# Side-chain swaps in a minibinder against NADH-quinone oxidoreductase subunit C

Target, bacterial NADH-quinone oxidoreductase subunit C: MDMAINKLQAQFPDEIVDVYEFRGDATVTVKPEKLVEICEFLRDDPETSFRYLSSVSGVDYHPASPRFAATYHLYSHQNRNRIALKAFCANDDAPALPSVVSVWSTADWHEREAYDLVGIKFSGHPDLRRILTPPECEGYHPLRKDYPQEGY

Starting minibinder, 69 residues: SDKDELRRFYREDYEAQVRFLDEIYRIILRRFAGILSAAARREFGEMYRARLRQLEEQYQADLREVARQ

Backbone model:
Amino acid sequence: MDMAINKLQAQFPDEIVDVYEFRGDATVTVKPEKLVEICEFLRDDPETSFRYLSSVSGVDYHPASPRFAATYHLYSHQNRNRIALKAFCANDDAPALPSVVSVWSTADWHEREAYDLVGIKFSGHPDLRRILTPPECEGYHPLRKDYPQEGY
Amino acid sequence: SDKDELRRFYREDYEAQVRFLDEIYRIILRRFAGILSAAARREFGEMYRARLRQLEEQYQADLREVARQ
Repeated sequence: MDMAINKLQAQFPDEIVDVYEFRGDATVTVKPEKLVEICEFLRDDPETSFRYLSSVSGVDYHPASPRFAATYHLYSHQNRNRIALKAFCANDDAPALPSVVSVWSTADWHEREAYDLVGIKFSGHPDLRRILTPPECEGYHPLRKDYPQEGY
Repeated sequence: SDKDELRRFYREDYEAQVRFLDEIYRIILRRFAGILSAAARREFGEMYRARLRQLEEQYQADLREVARQ
């Protein structure tokens, strides 16, 4: 695992906010502004080769601030290892991150899910719209923590 | 073999995504039951099934790529 972290720290020293490792699993928190460039590096560098995006998950840390983050779960078949990237949205009232659809086309579906469920907008996504919630849920994001947990 | 391990990876990833999607579907139905019309429930079921088809199609495409190698 440590090779990918070392390469990220060397290539993007000003972008790494935090590195958390637990039992061989790494999560690297990065500033959002160069997220696409970081993702392209991890995909294209011949030694990291993270060509598979397993998921994009939105997270609501209410009542903390920054409130919203997205977590990107990457896999390298070449190295048989995984890494998670985390990026926090700068604005709690209008949470947004750059889209990574240009890096992995499967991000299309994952970003729509995160948008739908948590309410993070992905700048540059070609067709950002609901994928799991009906029109009557417009304006609601079901996994946000400040909504009632009704459902008896 | 490398192919067998790769097939196992894709299967486990696919199954995890299906379980997550099923969990989300149940949460949304329960949480928003009071505002969903019959037509909206039907549309929601269709969106859920379409997403399941997309997951399965991606999984089958991954398996075909493994077979080509």

The site spans target strands carrying Tyr52, Ser54, Tyr75 and Arg80, helical residues including His77, Trp109, Glu113 and Leu117, and loops from Ile131 to Tyr152. The binder lays two helices across it. All structures and binding outcomes here come from a prediction model, and none is measured. Each mutant is compared with the working design, the best sequence up to that point.

## Arg31Lys

Arg31Lys, in helix 1, leaves computed binding about the same. Lysine keeps arginine's positive charge and its hydrogen bond to the backbone of target Pro142. It adds contacts with target Pro148, Gln149 and Tyr152, to no evident benefit, so Arg31 stays.

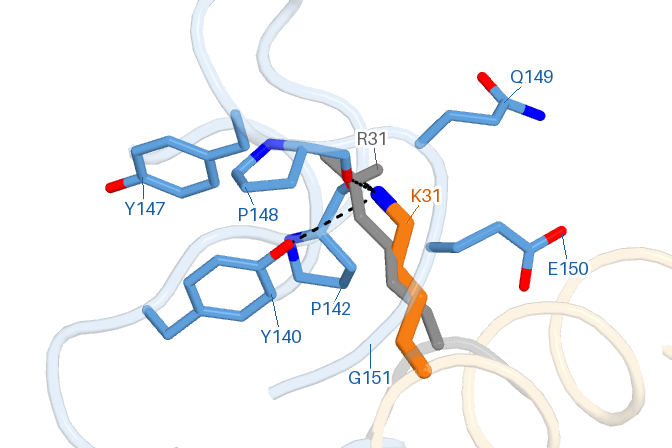
Arg31Lys, with the old side chain gray, the new one orange, and target residues including Pro142, Pro148 and Gln149 blue. Dashes in these pictures mark polar contacts in a single prediction; the text counts only contacts that most of the models share.

## Gln54Arg

The helix 2 mutant Gln54Arg ranks level with the working design and is set aside. Glutamine rests against target Trp109, whereas arginine finds no lasting partner, suggesting that this contact contributes little.

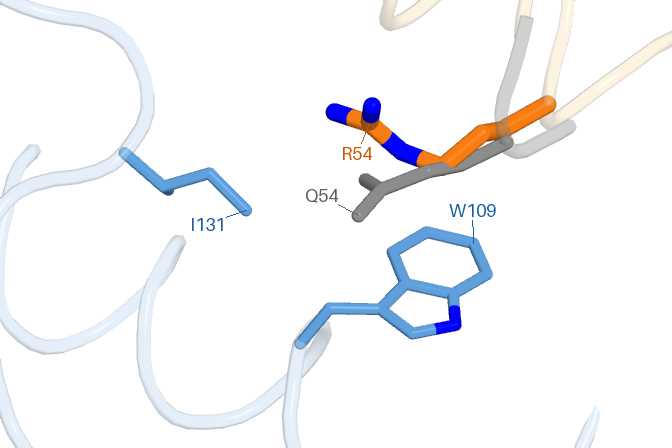
Gln54Arg beside target Trp109 and Ile131.

## Phe9Met

With Phe9Met in helix 1, predicted binding hardly moves. Phenylalanine lies against target Tyr52, Tyr75 and His77. Methionine keeps the tyrosines only, and binder Glu5 loses its salt bridge to target Arg80. A flexible nonpolar chain seems an adequate substitute for the ring, but Phe9 is retained.

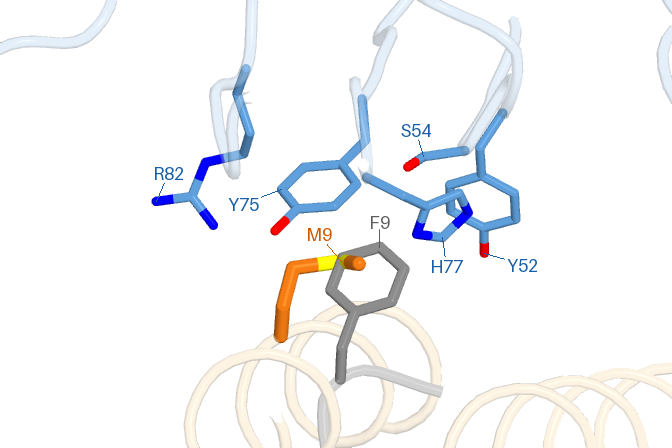
Phe9Met with target Tyr52, Tyr75 and His77.

## Asp62Ala

The Asp62Ala mutant, altered late in helix 2, is predicted to bind much more tightly and becomes the working design. Both side chains only graze target Tyr52, and the contact changes lie elsewhere. Binder Leu6 meets target Arg80, binder Tyr10 meets target Tyr75, and binder Gln17 hydrogen-bonds to the backbone of target Ser54. Binder Phe9, Tyr10 and Leu36 lose their packing against target Tyr52, His77 and Pro134, respectively.

Alanine favors a helix more than aspartate does and avoids holding a charge beside an aromatic ring. Either effect could help the helices settle onto the target.

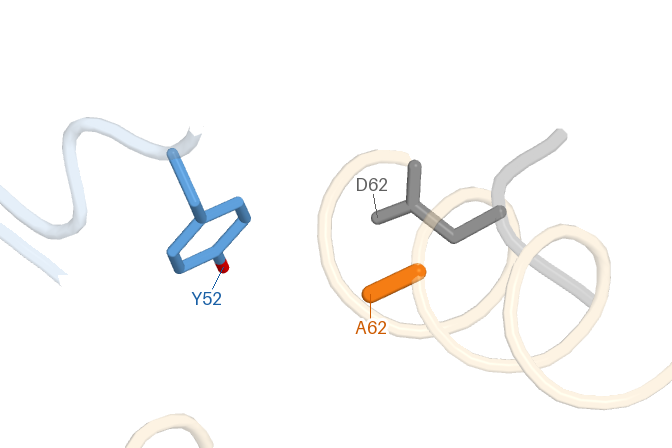
Asp62Ala next to target Tyr52.

## Phe32Tyr

Phe32Tyr, near the end of helix 1, makes no real difference to the ranking. Either ring nestles among target Cys137, Tyr140, Pro142 and Tyr152. The added hydroxyl appears to fit without finding a partner, and phenylalanine stays.

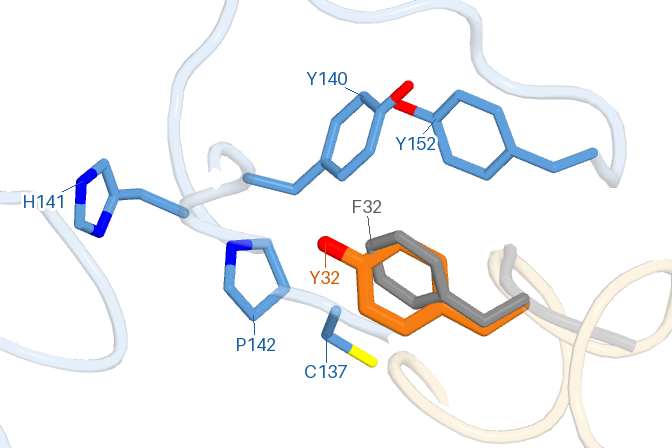
Phe32Tyr among target Cys137, Tyr140, Pro142 and Tyr152.

## Gln17Arg

Computed binding holds steady with Gln17Arg in helix 1, and the swap is dropped. Glutamine's hydrogen bonds to target Ser54 give way to arginine lying against target Ser55. Binder Arg31 gains target Tyr147, while binder Ala40 and Gln58 lose contacts with target Glu136 and Ser54, respectively. These changes may roughly cancel.

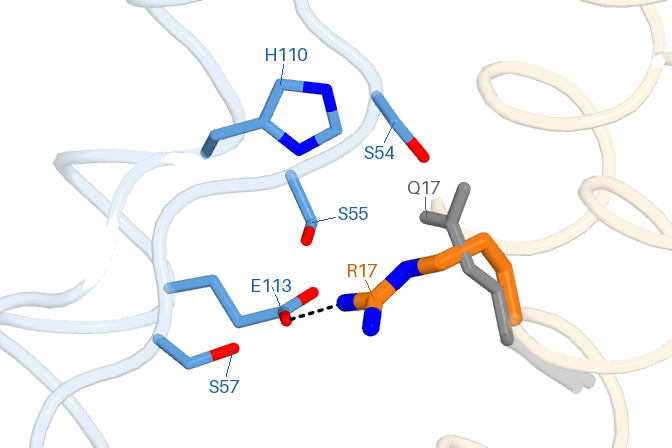
Gln17Arg near target Ser54, Ser55, His110 and Glu113.

## Arg30Glu

Arg30Glu reverses a charge on helix 1 and ranks about the same. Arginine only skims target residues Gln149 to Gly151, and glutamate makes no persistent contact. Binder Arg31 also slips off target Gln149. Charge seems unimportant at this edge, and Arg30 remains.

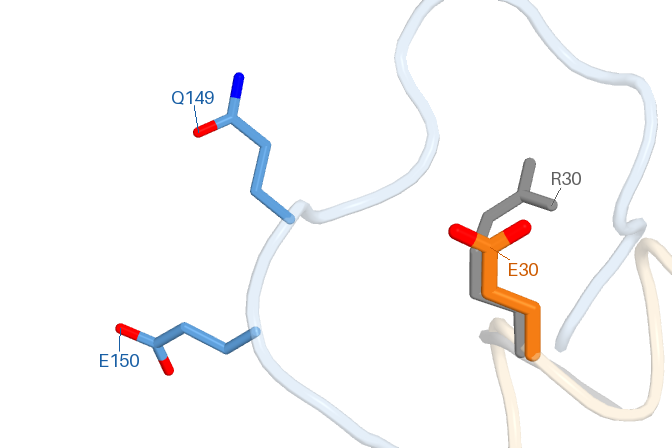
Arg30Glu with target Gln149 and Glu150.

## Ile28Tyr

With Ile28Tyr in helix 1, computed binding goes down sharply. Isoleucine sits against target Pro142. Tyrosine keeps that contact, reaches target Thr133 and Tyr140, and hydrogen-bonds to target Asp116, while distant binder Glu5 loses its packing with target Arg80. The large ring probably crowds the loop at a cost the new contacts cannot repay. Ile28 stays.

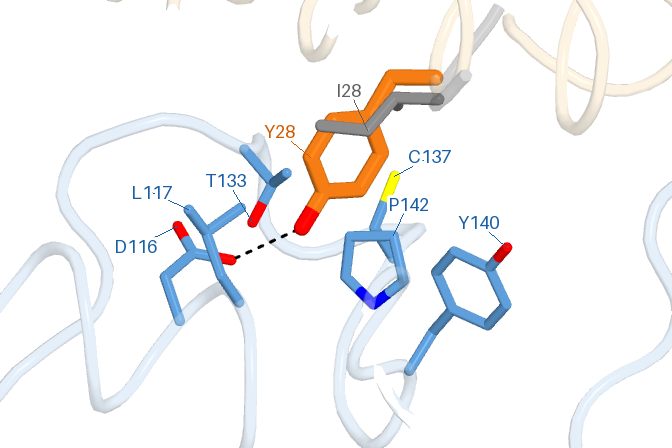
Ile28Tyr amid target Asp116, Thr133, Tyr140 and Pro142.

## Leu21Phe

The helix 1 mutant Leu21Phe is predicted to bind far more weakly and is discarded. Both residues touch target Leu132, but the ring also presses on target Glu113, the salt-bridge partner of binder Arg51. Binder Ile28 and Leu36 gain loop contacts, whereas binder Glu5 lets go of target Arg80 and binder Gln17 loses a hydrogen bond to target Ser54. The extra bulk may tilt the helix away from the strands.

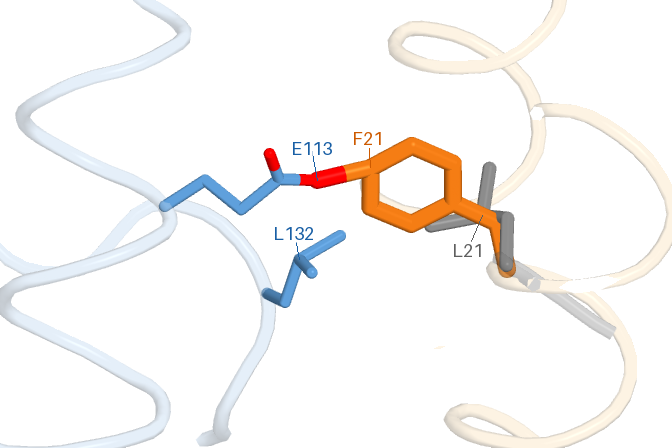
Leu21Phe beside target Glu113 and Leu132.

## Met47Asn

Computed binding goes up with Met47Asn in helix 2, and the swap joins the working design. Methionine lies along target Leu132, Thr133 and Pro134. Asparagine touches only Leu132 but hydrogen-bonds to its backbone. Binder Ala40 also closes on target Pro134, and binder Ala62 on target Tyr52. Loops often leave backbone groups unpaired, which may be why a short amide suits this spot.

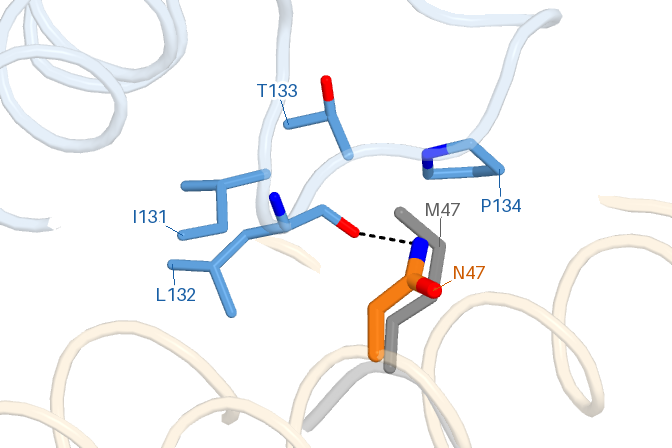
Met47Asn along target Ile131, Leu132, Thr133 and Pro134.

## Glu57Pro

Glu57Pro, within helix 2, ranks lower and is not kept. Glutamate just brushes target Trp109, and proline has no stable target contact. Binder Phe9 and Asp13 pick up target Tyr52, but binder Gln17, Leu21 and Arg51 lose contacts with target Ser54, Leu132 and Trp109, respectively. Proline lacks the backbone NH that a helix relies on, so distortion is a likely cause.

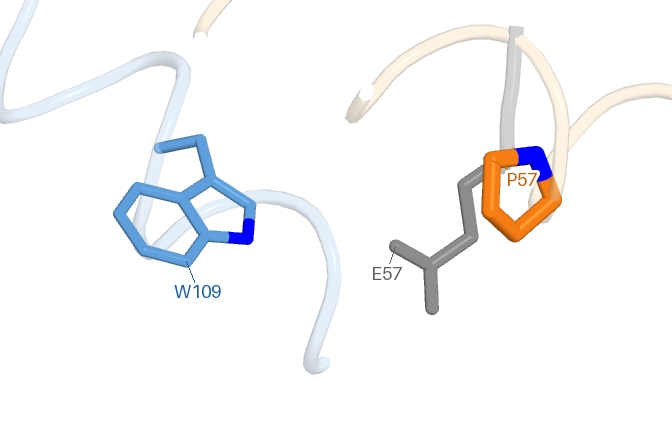
Glu57Pro near target Trp109.

## Arg31Lys with Asn47 and Ala62 in place

On the updated working design, Arg31Lys leaves predicted binding essentially unchanged. Here it is arginine that reaches target Pro148, Gln149 and Tyr152, while lysine holds only the backbone of target Pro142. Those outer contacts again seem to matter little, and arginine stays.

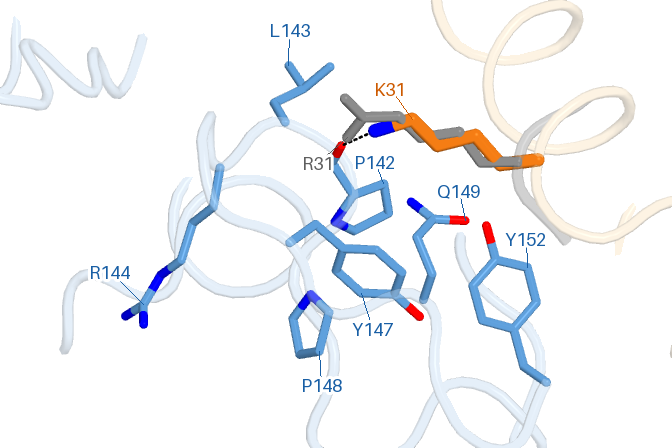
Arg31Lys with target Pro142, Pro148, Gln149 and Tyr152.

## Phe44Val

The helix 2 mutant Phe44Val is predicted to bind more tightly and becomes the working design. Phenylalanine covers target Leu132 and Pro134, and valine only Pro134. Binder Ile28 gains target Thr133 and binder Leu36 regains target Pro134, while binder Ala40 and Glu43 give up contacts along target Pro134 to Glu136. Removing the ring may let the loop seat closer to helix 1.

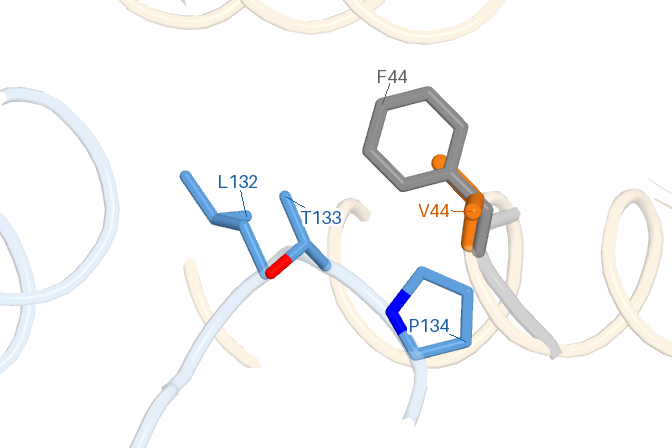
Phe44Val facing target Leu132, Thr133 and Pro134.

## Glu65Asp

Glu65Asp, near the end of helix 2, has little effect on computed binding. Both acids make only glancing contact with target His77, so their length seems immaterial. Glu65 is retained.

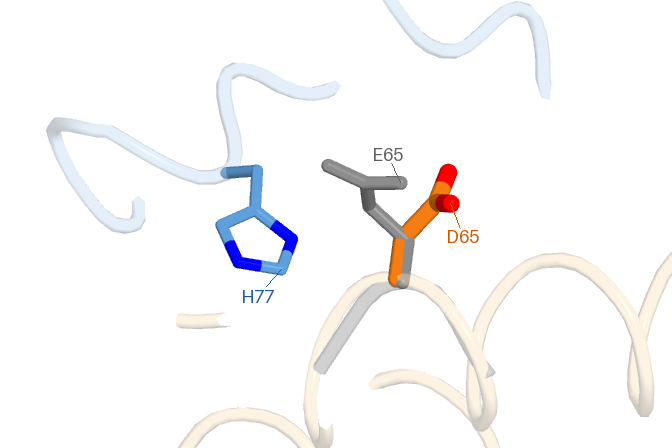
Glu65Asp beside target His77.

## Ile27Leu

The ranking stays about where it is with Ile27Leu in helix 1. Both isomers sit at the fringe of target Pro142 and Leu143, probably too far out for their branching to matter. The working design keeps isoleucine.

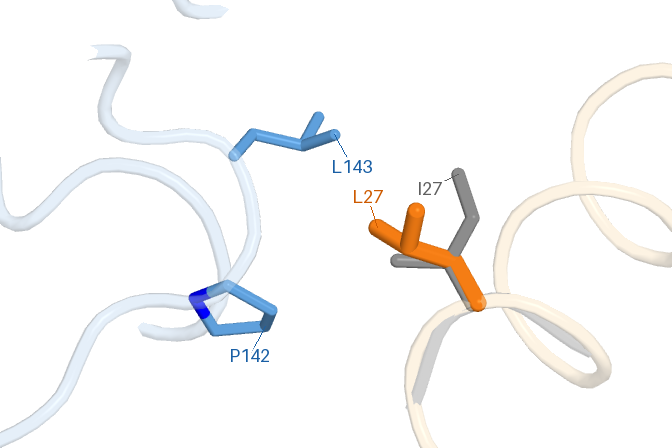
Ile27Leu near target Pro142 and Leu143.

## Arg31Ser

Arg31Ser is predicted to bind about as well as the working design and is not adopted. Arginine's contacts with target Pro142, Tyr147 and Tyr152 are replaced by a hydrogen bond to the backbone of target Gln149. Neither length nor positive charge appears necessary here.

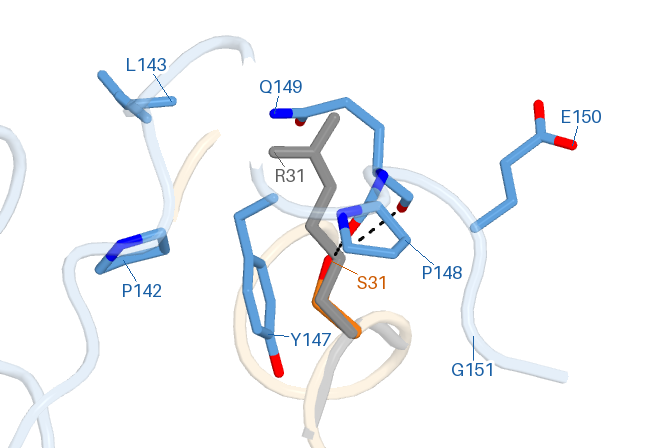
Arg31Ser with target Pro142, Tyr147 and Gln149.

## Arg31Tyr

Arg31Tyr brings no appreciable change in computed binding. Tyrosine gives up target Pro142 and Tyr147, leans on target Gly151, and keeps the main-chain hydrogen bond with target Tyr152. The end of the target chain seems to accommodate very different side chains. Arg31 stays.

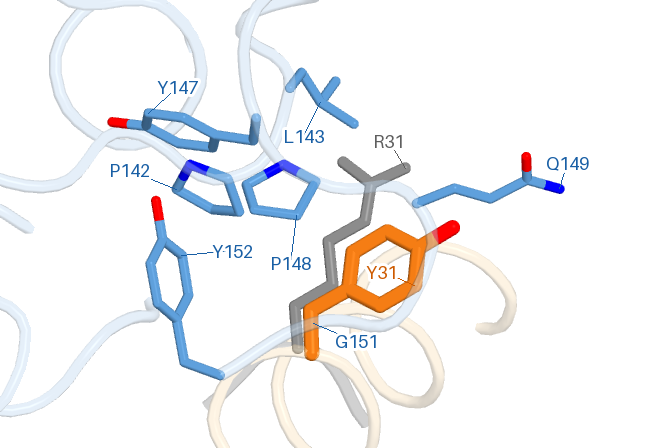
Arg31Tyr with target Pro142, Tyr147, Gly151 and Tyr152.

## Ala40Tyr

With Ala40Tyr, early in helix 2, computed binding goes down, so alanine remains. Alanine scarcely reaches target Pro134 and Glu136, while tyrosine lies against both. Farther away, target Tyr52 gains a hydrogen bond from binder Asp13 but loses binder Ala62. The ring may act as a wedge that shifts the helix, though the contacts alone do not explain the drop.

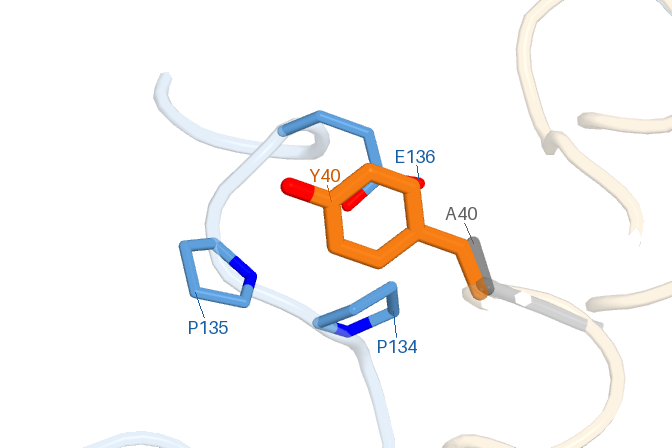
Ala40Tyr beside target Pro134, Pro135 and Glu136.

## Glu65Thr

The Glu65Thr mutant ranks on a par with the working design and is not carried forward. Like glutamate, threonine only grazes target His77, so the charge at this helix 2 position looks dispensable.

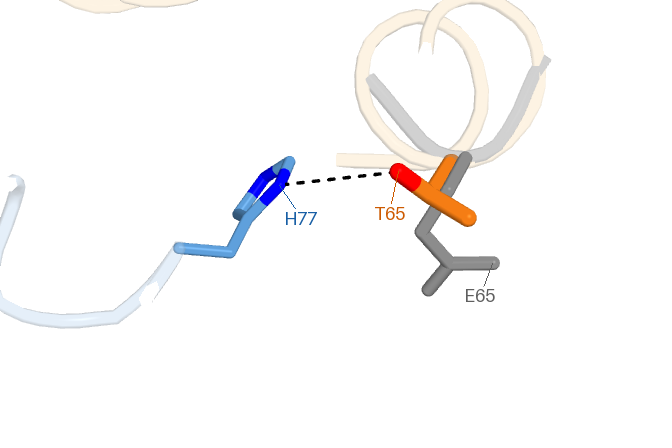
Glu65Thr next to target His77.

## Phe44Val/Met47Asn/Asp62Ala

The best design overall carries Phe44Val/Met47Asn/Asp62Ala. It ranks far higher than the start, and its interface is modelled with confidence.

Final sequence: SDKDELRRFYREDYEAQVRFLDEIYRIILRRFAGILSAAARREVGENYRARLRQLEEQYQAALREVARQ

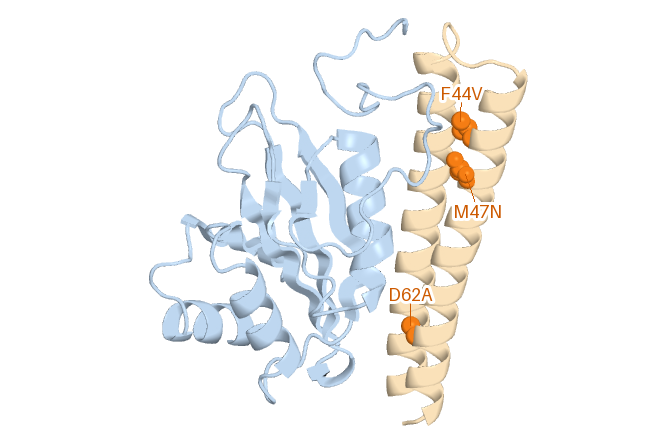
The whole final complex, with the target pale blue, the binder pale orange, and the Phe44Val/Met47Asn/Asp62Ala side chains as orange spheres.

## What the predictions favor against this target

Along helix 1, the modelled interface pairs binder Asp2 and Glu5 with target Arg80 and sets binder Leu6, Phe9 and Tyr10 on the aromatic patch of target Tyr52, Tyr75 and His77. Polar binder residues Asp13 and Gln17 hydrogen-bond to target Ser54, and nonpolar binder residues Leu21, Ile24, Ile28 and Phe32 meet the loops. From helix 2, binder Arg51 forms a salt bridge with target Glu113, and binder Gln58 hydrogen-bonds to target Tyr52 and His110. Several of these positions are never varied, so their roles are inferred from the structure.

The predictions favor medium aliphatic side chains at binder positions 21 and 28, a ring-free nonpolar residue such as valine at 44, a short amide that can bond to the target backbone at 47, and alanine at 40 and especially 62. Binder positions 9, 17, 27, 30, 31, 32, 54 and 65 tolerate the swaps tried. The predictions argue against aspartate at 62, proline at 57 within helix 2, and aromatic bulk at 21, 28, 40 or 44, even where a ring touches more of the target.